The target is a PadR family DNA-binding transcriptional regulator from Cytophagales.

Target sequence: MKGTYLGEFEELVLLVIGVLNENAYSISIKEELKERTGRNPSIGALHSALNRLSEKGFINSKEGGATKARGGRRKRFYTITSAGRAAAREAHDLRTGLYQAMPGFSFRGLSLVWMS

Starting minibinder: SEEERRRLLRELRRELREIRRELDREIREFRRAVRRAGAGELAAVKARGRRAADRIADLFENIYQRAEAAGIDDEEFLDSLMDRLSEAYEVLGV

Co-folded model of the target and the binder:
């Protein structure tokens, strides 16, 4: 059974996997999270989140083949699934909608959403 | 220094091997427990597995932080560490 709910940290990890596209592996995900968000999770917390995202069907993983690895080492790569993209979009729309409904936001000035 | 980094890397590789052996034992015990568990016992077996994965991850984190602090960027070592941690959660963290 796949849940549609994303924890806040799971959402960040899922989005970073999408940003990295075909270059998402444990170390690149951790580094990208730190660079983009300032978050530096433990590798255990990261892998726990990766496992939960996989269980929900939001990401797949596979080991890179030996013929693709220079230096003889394979990496486990993560890719976002279509279900994962839908879940990320839903979380984004929910947050954006709530933010834009806050009293005073639209009164204080224009948002890009309202400038059309 | 470079010499100190090489010595530390050898030490961390030894520690990594010890933790990998411990992980292998945990996986074997977990798989046996799952096979033997009745319906009322499975949740407890899974909870123990998750705790074992977390404990193993703490040990890997210690190794990772020490490598990072020393400027160790050995790709083979880091990949091996991450592969084992991924295995821990895929098997034990269900």
């Amino acid at each position: 059974m796949k849940g549609t709910y994303l924890g806040e940290f799971e959402e960040l990890v899922l989005l970073v996997i999408g940003v990295l596209n075909e270059n998402a592996y444990s170390i690149s995900i951790k580094e990208e999270l730190k660079e983009r968000t300032g978050r530096n999770p433990s590798i255990g917390a990261l892998h726990s989140a990766l496992n939960r995202l996989s269980e929900k069907g939001f990401i797949n993983s596979k080991e890179g083949g030996a013929t693709k690895a220079r230096g003889g080492r394979r990496k486990r790569f993560y890719t976002i699934t279509s279900a994962g993209r839908a879940a990320a979009r839903e979380a984004h729309d929910l947050r954006t909608g709530l933010y834009q409904a806050m009293p005073g936001f639209s009164f204080r000035g224009l948002s890009l959403v309202w400038m059309s | 220094s470079e010499e100190e980094r090489r010595r530390l890397l050898r030490e961390l590789r030894r520690e990594l091997r010890e933790i990998r052996r411990e992980l292998d034992r945990e996986i074997r015990e977990f798989r046996r427990a799952v096979r033997r568990a009745g319906a009322g016992e499975l949740a407890a077996v899974k909870a123990r597995g998750r705790r074992a994965a977390d404990r193993i991850a703490d040990l890997f984190e210690n190794i990772y932080q020490r490598a990072e602090a020393a400027g160790i960027d050995d790709e083979e070592f880091l990949d091996s560490l991450m592969d084992r941690l991924s295995e821990a959660y895929e098997v034990l963290g269900v």

Every structure and change in binding described here comes from a computer model, and none has been measured.

## Candidate 1: R10 and F60

What happens with R10->E and F60->L? R10, on the binder's first helix, has no lasting target contact, and F60, on the second, only grazes the target's I43.

The candidate scores above the starting design and becomes the baseline. E10 still has no partner, L60 still grazes I43, and the binder's E76 loses a salt bridge to the target's R73. These contacts don't explain the gain.

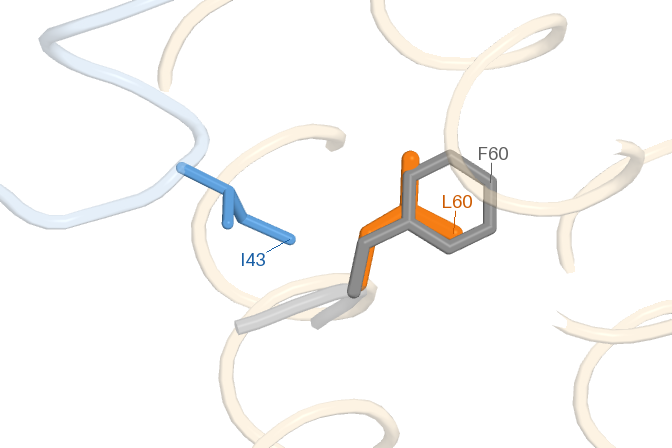
F60->L beside the target's I43, with the old side chain in gray, the new one in orange and the target in blue. Throughout, dashed lines are the polar contacts of just the one model drawn; the description keeps to bonds found in a majority of the models.

## Candidate 2: A53 and S80

Do A53->R and S80->V make a difference? Neither A53, on the second helix, nor S80, on the third, steadily touches the target.

Predicted affinity increases, and both edits join the baseline. V80 rests against R73 in a target loop, while R53 finds no partner. Valine may suit the hydrocarbon stretch of the target's arginine, but this pair cannot show which edit helps.

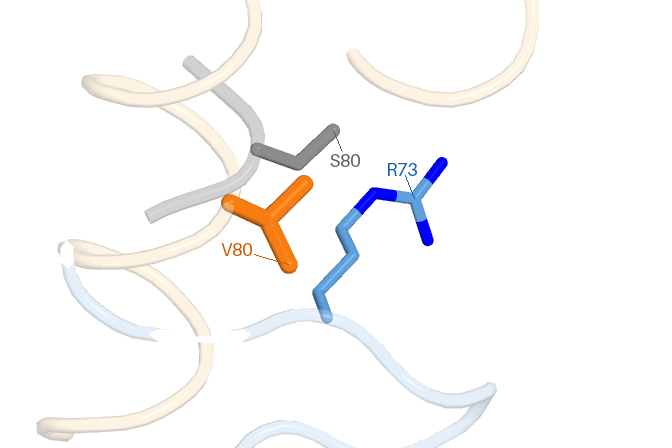
S80->V beside the target's R73.

## Candidate 3: E61 and D83

How do two aromatic edits, E61->Y and D83->W, fare? E61, on the second helix, touches the target's S42 and hydrogen-bonds to the backbone of I43 and G44. D83, on the third, sits near the target's similarly charged E63.

The candidate ranks far worse and is dropped. The model cannot place it reliably, so its contacts are unknown. One or both rings may be too bulky.

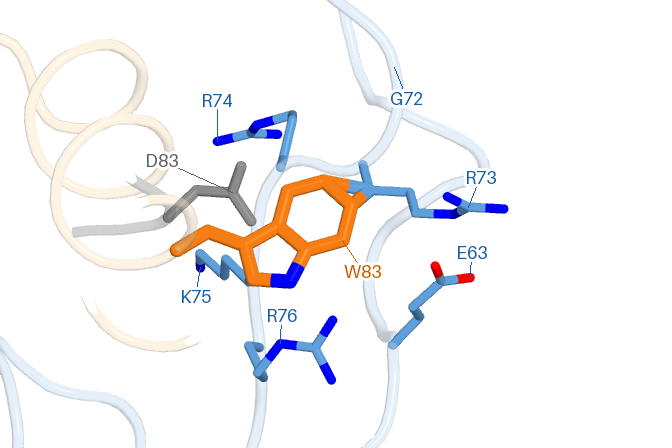
D83->W with the target's E63 and G72 through R76.

## Candidate 4: L85 and Y89

What does adding charge through L85->E and Y89->R do? Both third-helix positions face a target helix: L85 lies against its I43 and H47, while Y89 touches H47, S48 and N51 and hydrogen-bonds to the G44 backbone.

The modelled interaction gets much weaker, so the baseline stays. Most of these contacts survive, and E85 even adds a hydrogen bond to H47. However, R89 misses N51, and the binder's S86 loses its bonds to the target's H47 and Y78. Partly burying charged groups probably costs more than the new bond repays.

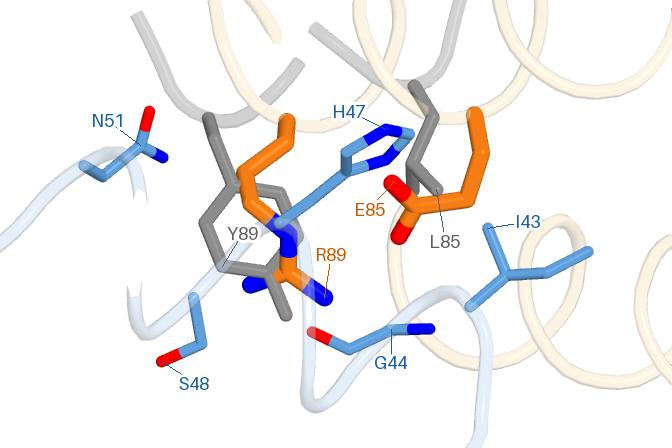
L85->E and Y89->R against the target's I43, G44, H47, S48 and N51.

## Candidate 5: R84 and E90

What follows from R84->A and E90->Y on the third helix? R84 has no regular partner, while E90 forms a salt bridge with the target's R76.

Predicted affinity decreases sharply, and neither edit is kept. No dependable binding arrangement emerges. Tyrosine cannot form E90's salt bridge, but the actual cause remains unclear.

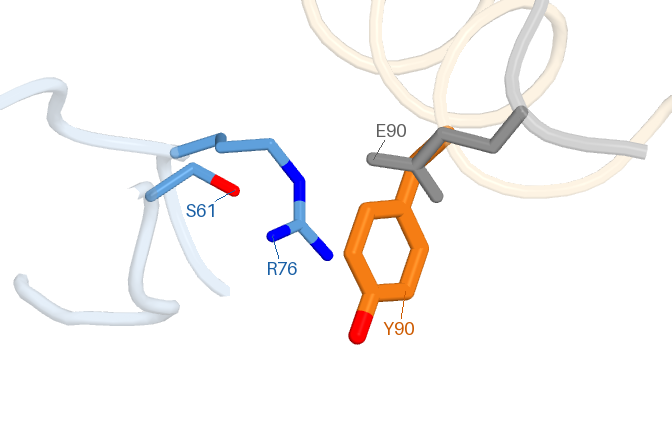
E90->Y near the target's S61 and R76.

## Candidate 6: E10 and V80

What if E10->R and V80->S restore two starting residues? E10 has no stable contact, and V80 leans on the target's R73.

The candidate scores about level with the baseline, which keeps E10 and V80. S80 gives up the R73 contact, so that packing seems dispensable. This hints that the earlier gains owe more to F60->L and A53->R, though neither is tested alone.

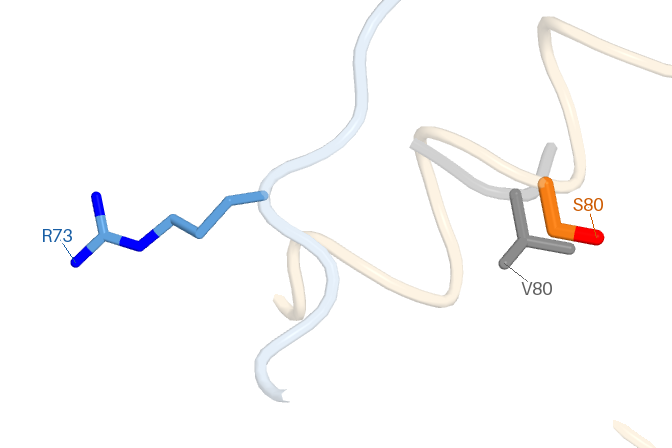
V80->S beside the target's R73.

## Candidate 7: D79 and L85

Where do D79->S and L85->Y lead? D79, on the third helix, makes a salt bridge with the target's K75, and L85 meets the target's I43 and H47.

This candidate is predicted to bind far more weakly and is set aside. On the target, S79 trades K75 for R73 and a hydrogen bond to the R74 backbone, while Y85 adds contact with G44. Tyrosine may be too large or polar for leucine's spot, though the edit at 79 could also contribute.

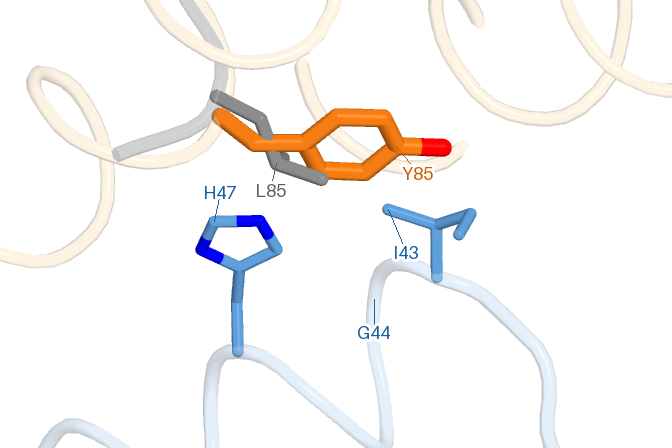
L85->Y against the target's I43, G44 and H47.

## Candidate 8: E76, L85 and Y89

How does the trio E76->I, L85->Y and Y89->L perform? E76 has no steady partner, while L85 and Y89 together cover the target's I43, G44, H47, S48 and N51.

It scores far below the baseline and is discarded. Its position on the target is uncertain. Swapping leucine and tyrosine preserves the pair's composition, so the result may mean that each shape is needed in its own place.

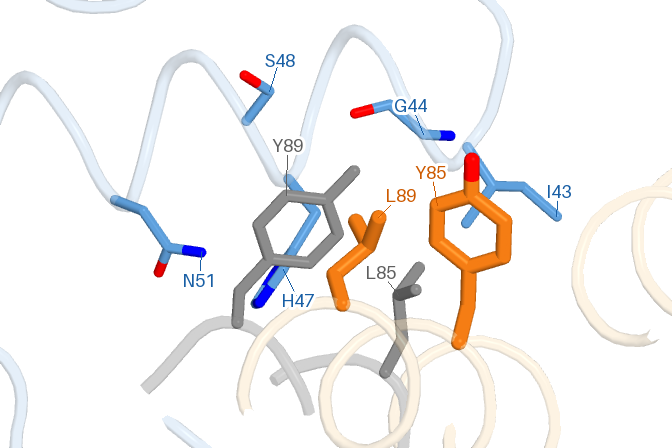
L85->Y and Y89->L with the target's I43, G44, H47, S48 and N51.

## Candidate 9: R20 and R84

Does reversing two charges with R20->E and R84->D matter? Neither R20, on the first helix, nor R84 holds a contact with the target.

Predicted affinity is essentially unchanged, and the baseline stands. Both new acids form salt bridges with the target's R73. Such pairs often gain little on an exposed loop, where water already satisfies the charges, and that may be the case here.

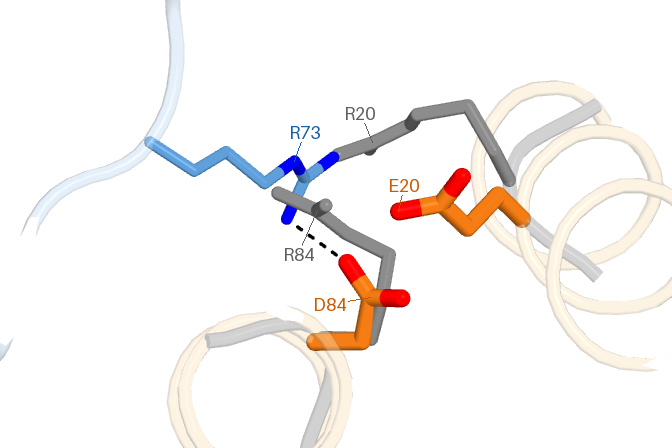
R20->E and R84->D around the target's R73.

## Candidate 10: Y64 and E76

What comes of Y64->D and E76->D? Y64, on the second helix, lies against the target's I27, K30 and I43, whereas E76 has no lasting contact.

The pair ranks much worse and is not adopted. Neither aspartate engages the target, the binder shifts, and its E61 and E75 lose contacts. Removing the ring that covers two target isoleucines is the likelier cause.

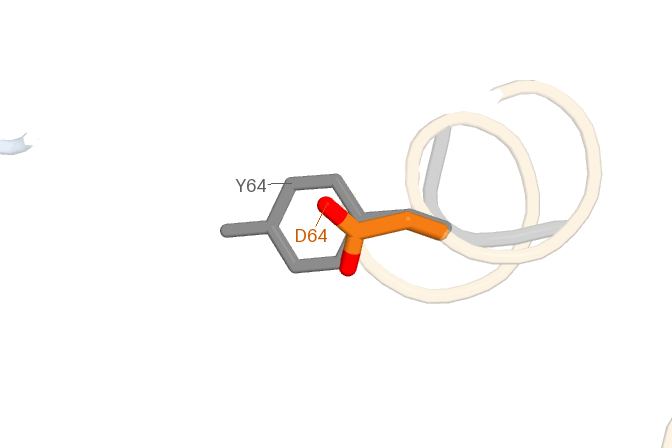
Y64->D, with the old binder laid onto the new pose and no target residue close enough to draw.

## Candidate 11: E75 and Y89

What is the effect of E75->Y with Y89->L? The binder's E75, on the third helix, forms a salt bridge with the target's K75. Y89 contacts the target's G44, H47, S48 and N51.

The modelled interaction gets far weaker, leaving the baseline in place. With no trustworthy structure, there are two plausible causes: the missing negative charge at 75 and the missing flat ring at 89.

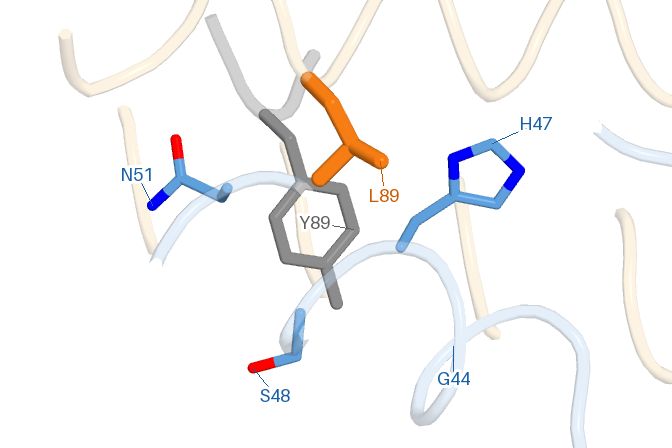
Y89->L with the target's G44, H47, S48 and N51.

## Candidate 12: R84 and S86

How does the design respond to R84->I and S86->D? R84 lacks a steady partner, while nearby S86 hydrogen-bonds to the target's H47 and Y78.

Predicted affinity decreases steeply, and both edits are dropped. I84 makes no lasting contact, and D86 bonds to the backbone of the target's R76. The binder moves, taking its M82 off the target's I43. A charged group probably fits poorly where the small, neutral serine sits.

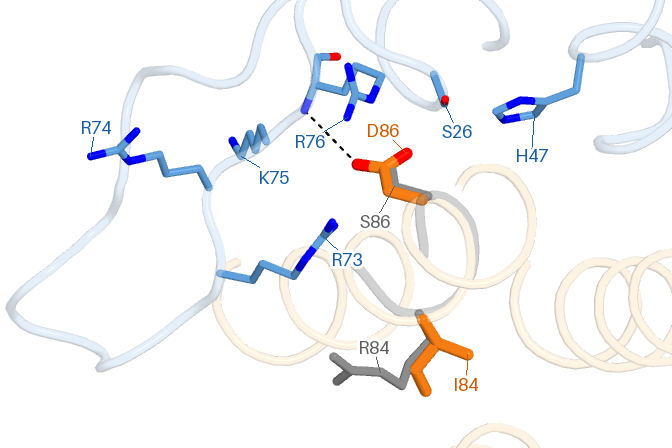
S86->D and R84->I with the target's S26, H47 and R73 through R76, the old binder laid onto the new pose.

## Candidate 13: D79, D83 and R84

What do D79->N, D83->H and R84->D do together? D79 pairs with the target's K75, D83 lies near the target's E63, and R84 has no regular contact.

The candidate is predicted to bind more tightly, and all three edits enter the baseline. N79 nestles against the target's R73, R74 and K75 and hydrogen-bonds to the R73 backbone. H83 also touches R73, while D84 has no steady partner. A closer fit to this loop and less repulsion from E63 may outweigh the lost salt bridge, though no single edit can be credited.

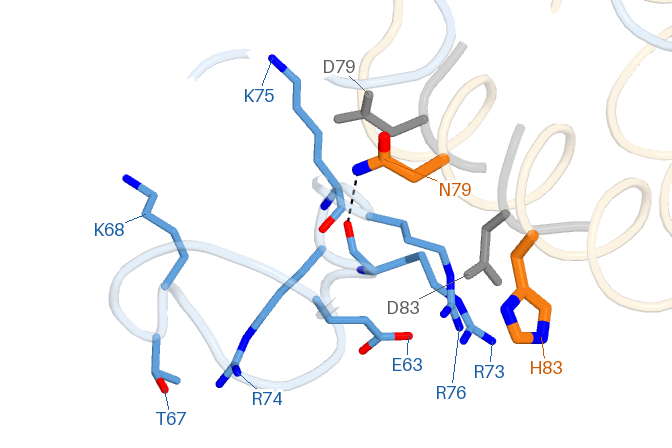
D79->N and D83->H with the target's E63, T67, K68 and R73 through R76.

## Candidate 14: E61 and E76

What happens when E61->R and E76->V replace two acids? E61 touches the target's S42 and bonds to the I43 backbone, and E76 now rests on the target's G72.

The result scores far below the baseline and is rejected. The model settles on no reliable placement. Arginine's side chain cannot accept a hydrogen bond from a backbone NH as glutamate's can, which may be part of the trouble.

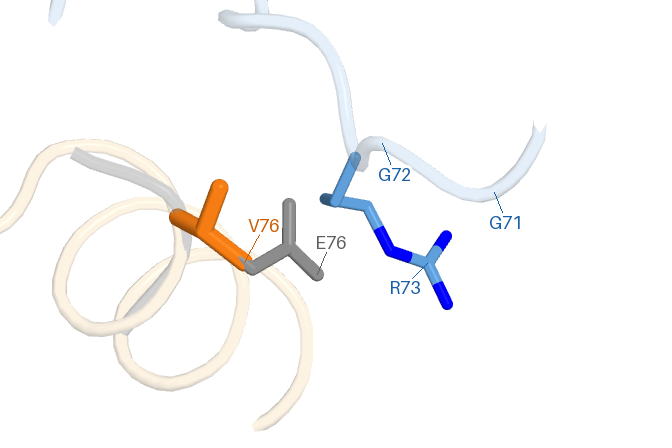
E76->V near the target's G71, G72 and R73, with the variant laid onto the earlier design's pose.

## Candidate 15: E75, M82 and H83

How do E75->K, M82->I and H83->Y play out on the third helix? E75 pairs with the target's K75, M82 touches its S26, I43 and H47, and H83 meets its R73.

The candidate ranks far worse, so the baseline holds. The new lysine has no partner, I82 contacts the target's I27 and I43, and Y83 spreads along the R73 loop. The binder shifts, and its E61 loses its hold. Charge repulsion at 75 or a stiffer, branched side chain at 82 could be responsible.

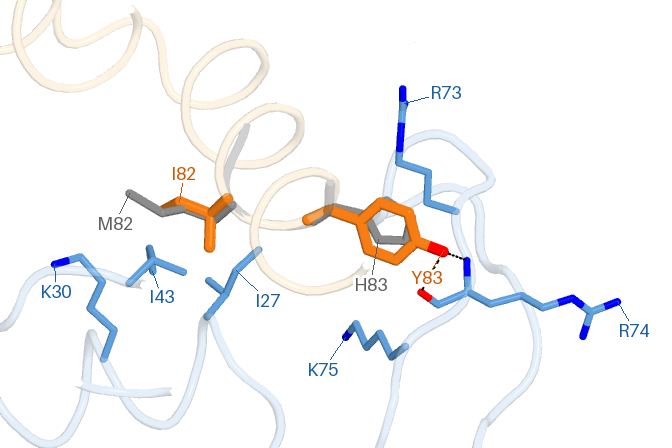
M82->I and H83->Y with the target's I27, K30, I43 and R73 through K75, the old binder laid onto the new pose.

## Candidate 16: E61 and Y89

Do E61->Q and Y89->F change anything? E61 touches the target's S42 and bonds to the I43 backbone. Y89 bonds to the target's G44 backbone and covers G44, H47, S48 and N51.

The candidate ranks about the same, and the baseline keeps E61 and Y89. Q61 preserves its backbone bond, while F89 retains the packing without the hydrogen bond. This suggests that 61 needs an acceptor more than a charge, and 89 a ring more than a hydroxyl.

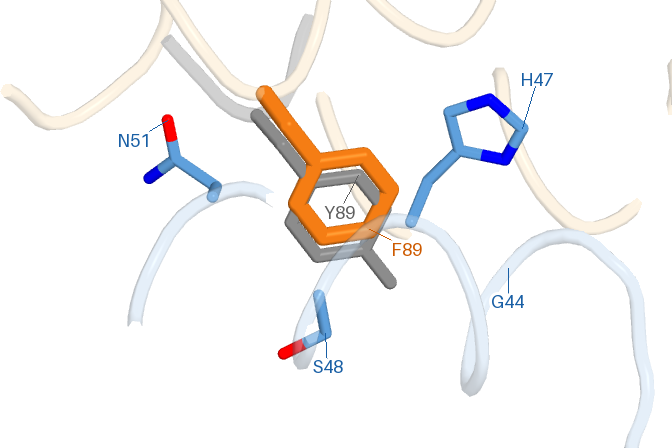
Y89->F against the target's G44, H47, S48 and N51.

## Candidate 17: E61 and Y64

What about shrinking one side chain and enlarging another, with E61->G and Y64->W? E61 engages the target's S42 and I43, and Y64 its K30 and I43.

Binding is predicted to be much weaker, and neither edit stays. The modelled complex is too uncertain to show contacts. Glycine removes an acceptor and tends to destabilize helices, while tryptophan may overfill tyrosine's space.

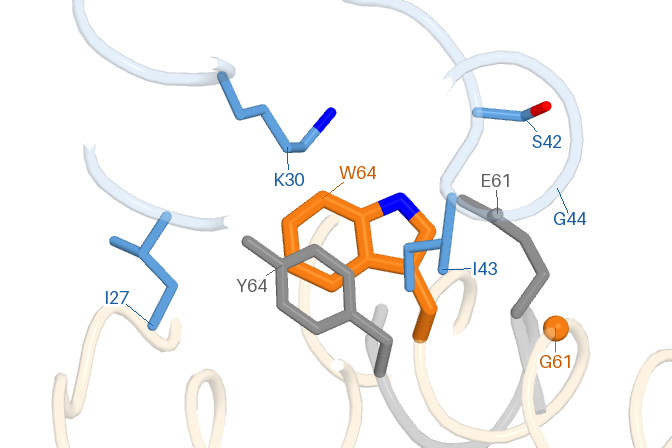
E61->G and Y64->W with the target's I27, K30, S42, I43 and G44.

## Candidate 18: E75 and Y89

How does Y89->L fare alongside E75->M? E75 holds its salt bridge to the target's K75, and Y89 lies across the target's G44, H47, S48 and N51.

Predicted affinity decreases greatly, and the baseline is retained. No clear placement emerges. Every candidate with L89 ranks far worse, which points to a need for the ring, although each also removes an acid at 75 or 76.

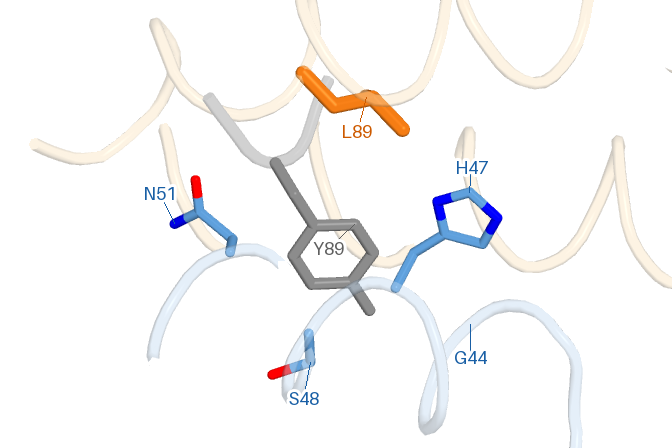
Y89->L with the target's G44, H47, S48 and N51, the variant laid onto the earlier design's pose.

## Candidate 19: H83 and S86

What do H83->D and S86->L bring? H83 rests against the target's R73, and S86 hydrogen-bonds to the target's H47.

The candidate scores far below the baseline and is not kept. Its contacts cannot be read with confidence. Since earlier baselines accommodate D83, suspicion falls mainly on leucine, which is bulkier than serine and cannot make its hydrogen bond.

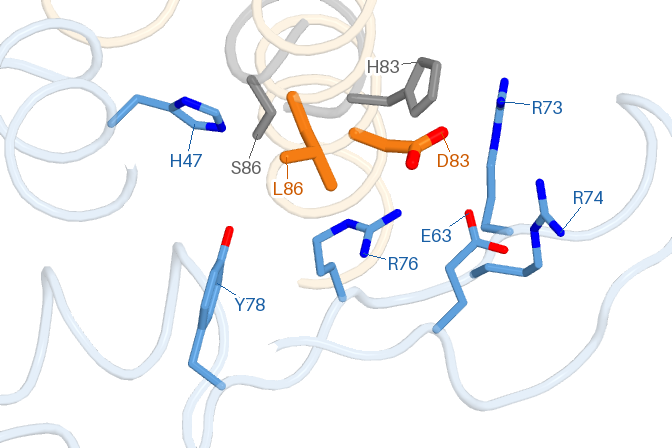
S86->L and H83->D with the target's H47, E63, R73, R74, R76 and Y78.

## What this target wants

Candidate 13 is the best design overall. It ranks far better than the start, has a confidently predicted interface, and carries R10->E, A53->R, F60->L, D79->N, S80->V, D83->H and R84->D.

Final sequence: SEEERRRLLEELRRELREIRRELDREIREFRRAVRRAGAGELAAVKARGRRARDRIADLLENIYQRAEAAGIDDEEFLNVLMHDLSEAYEVLGV

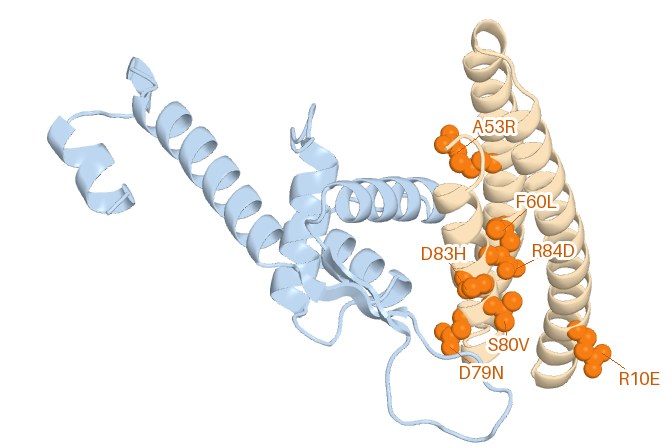
The final complex, with the target in pale blue, the binder in pale orange and side chains that differ from the start as orange spheres.

The predictions favor a largely hydrophobic face against the target helix that carries I43 and H47. On the binder, that means tyrosine at 64, flexible methionine at 82, leucine at 85, and tyrosine or phenylalanine at 89. Two polar positions appear to align this face: glutamate or glutamine at 61 for the target's I43 backbone, and a small serine at 86 for its H47.

Along the target's basic loop, from R73 to K75, the favored binder keeps an acid at 75 and places neutral, polar residues at 79 and 83. Extra salt bridges to R73 bring no clear predicted gain. Glutamate at 90 also seems worth keeping, although it has no steady contact in the final model.

Because the edits come in groups, the warnings for individual positions are inferences. The predictions favor avoiding charge or extra bulk at 64, 85 and 86, and avoiding any edit that removes the acceptor at 61, the acid at 75 or the ring at 89.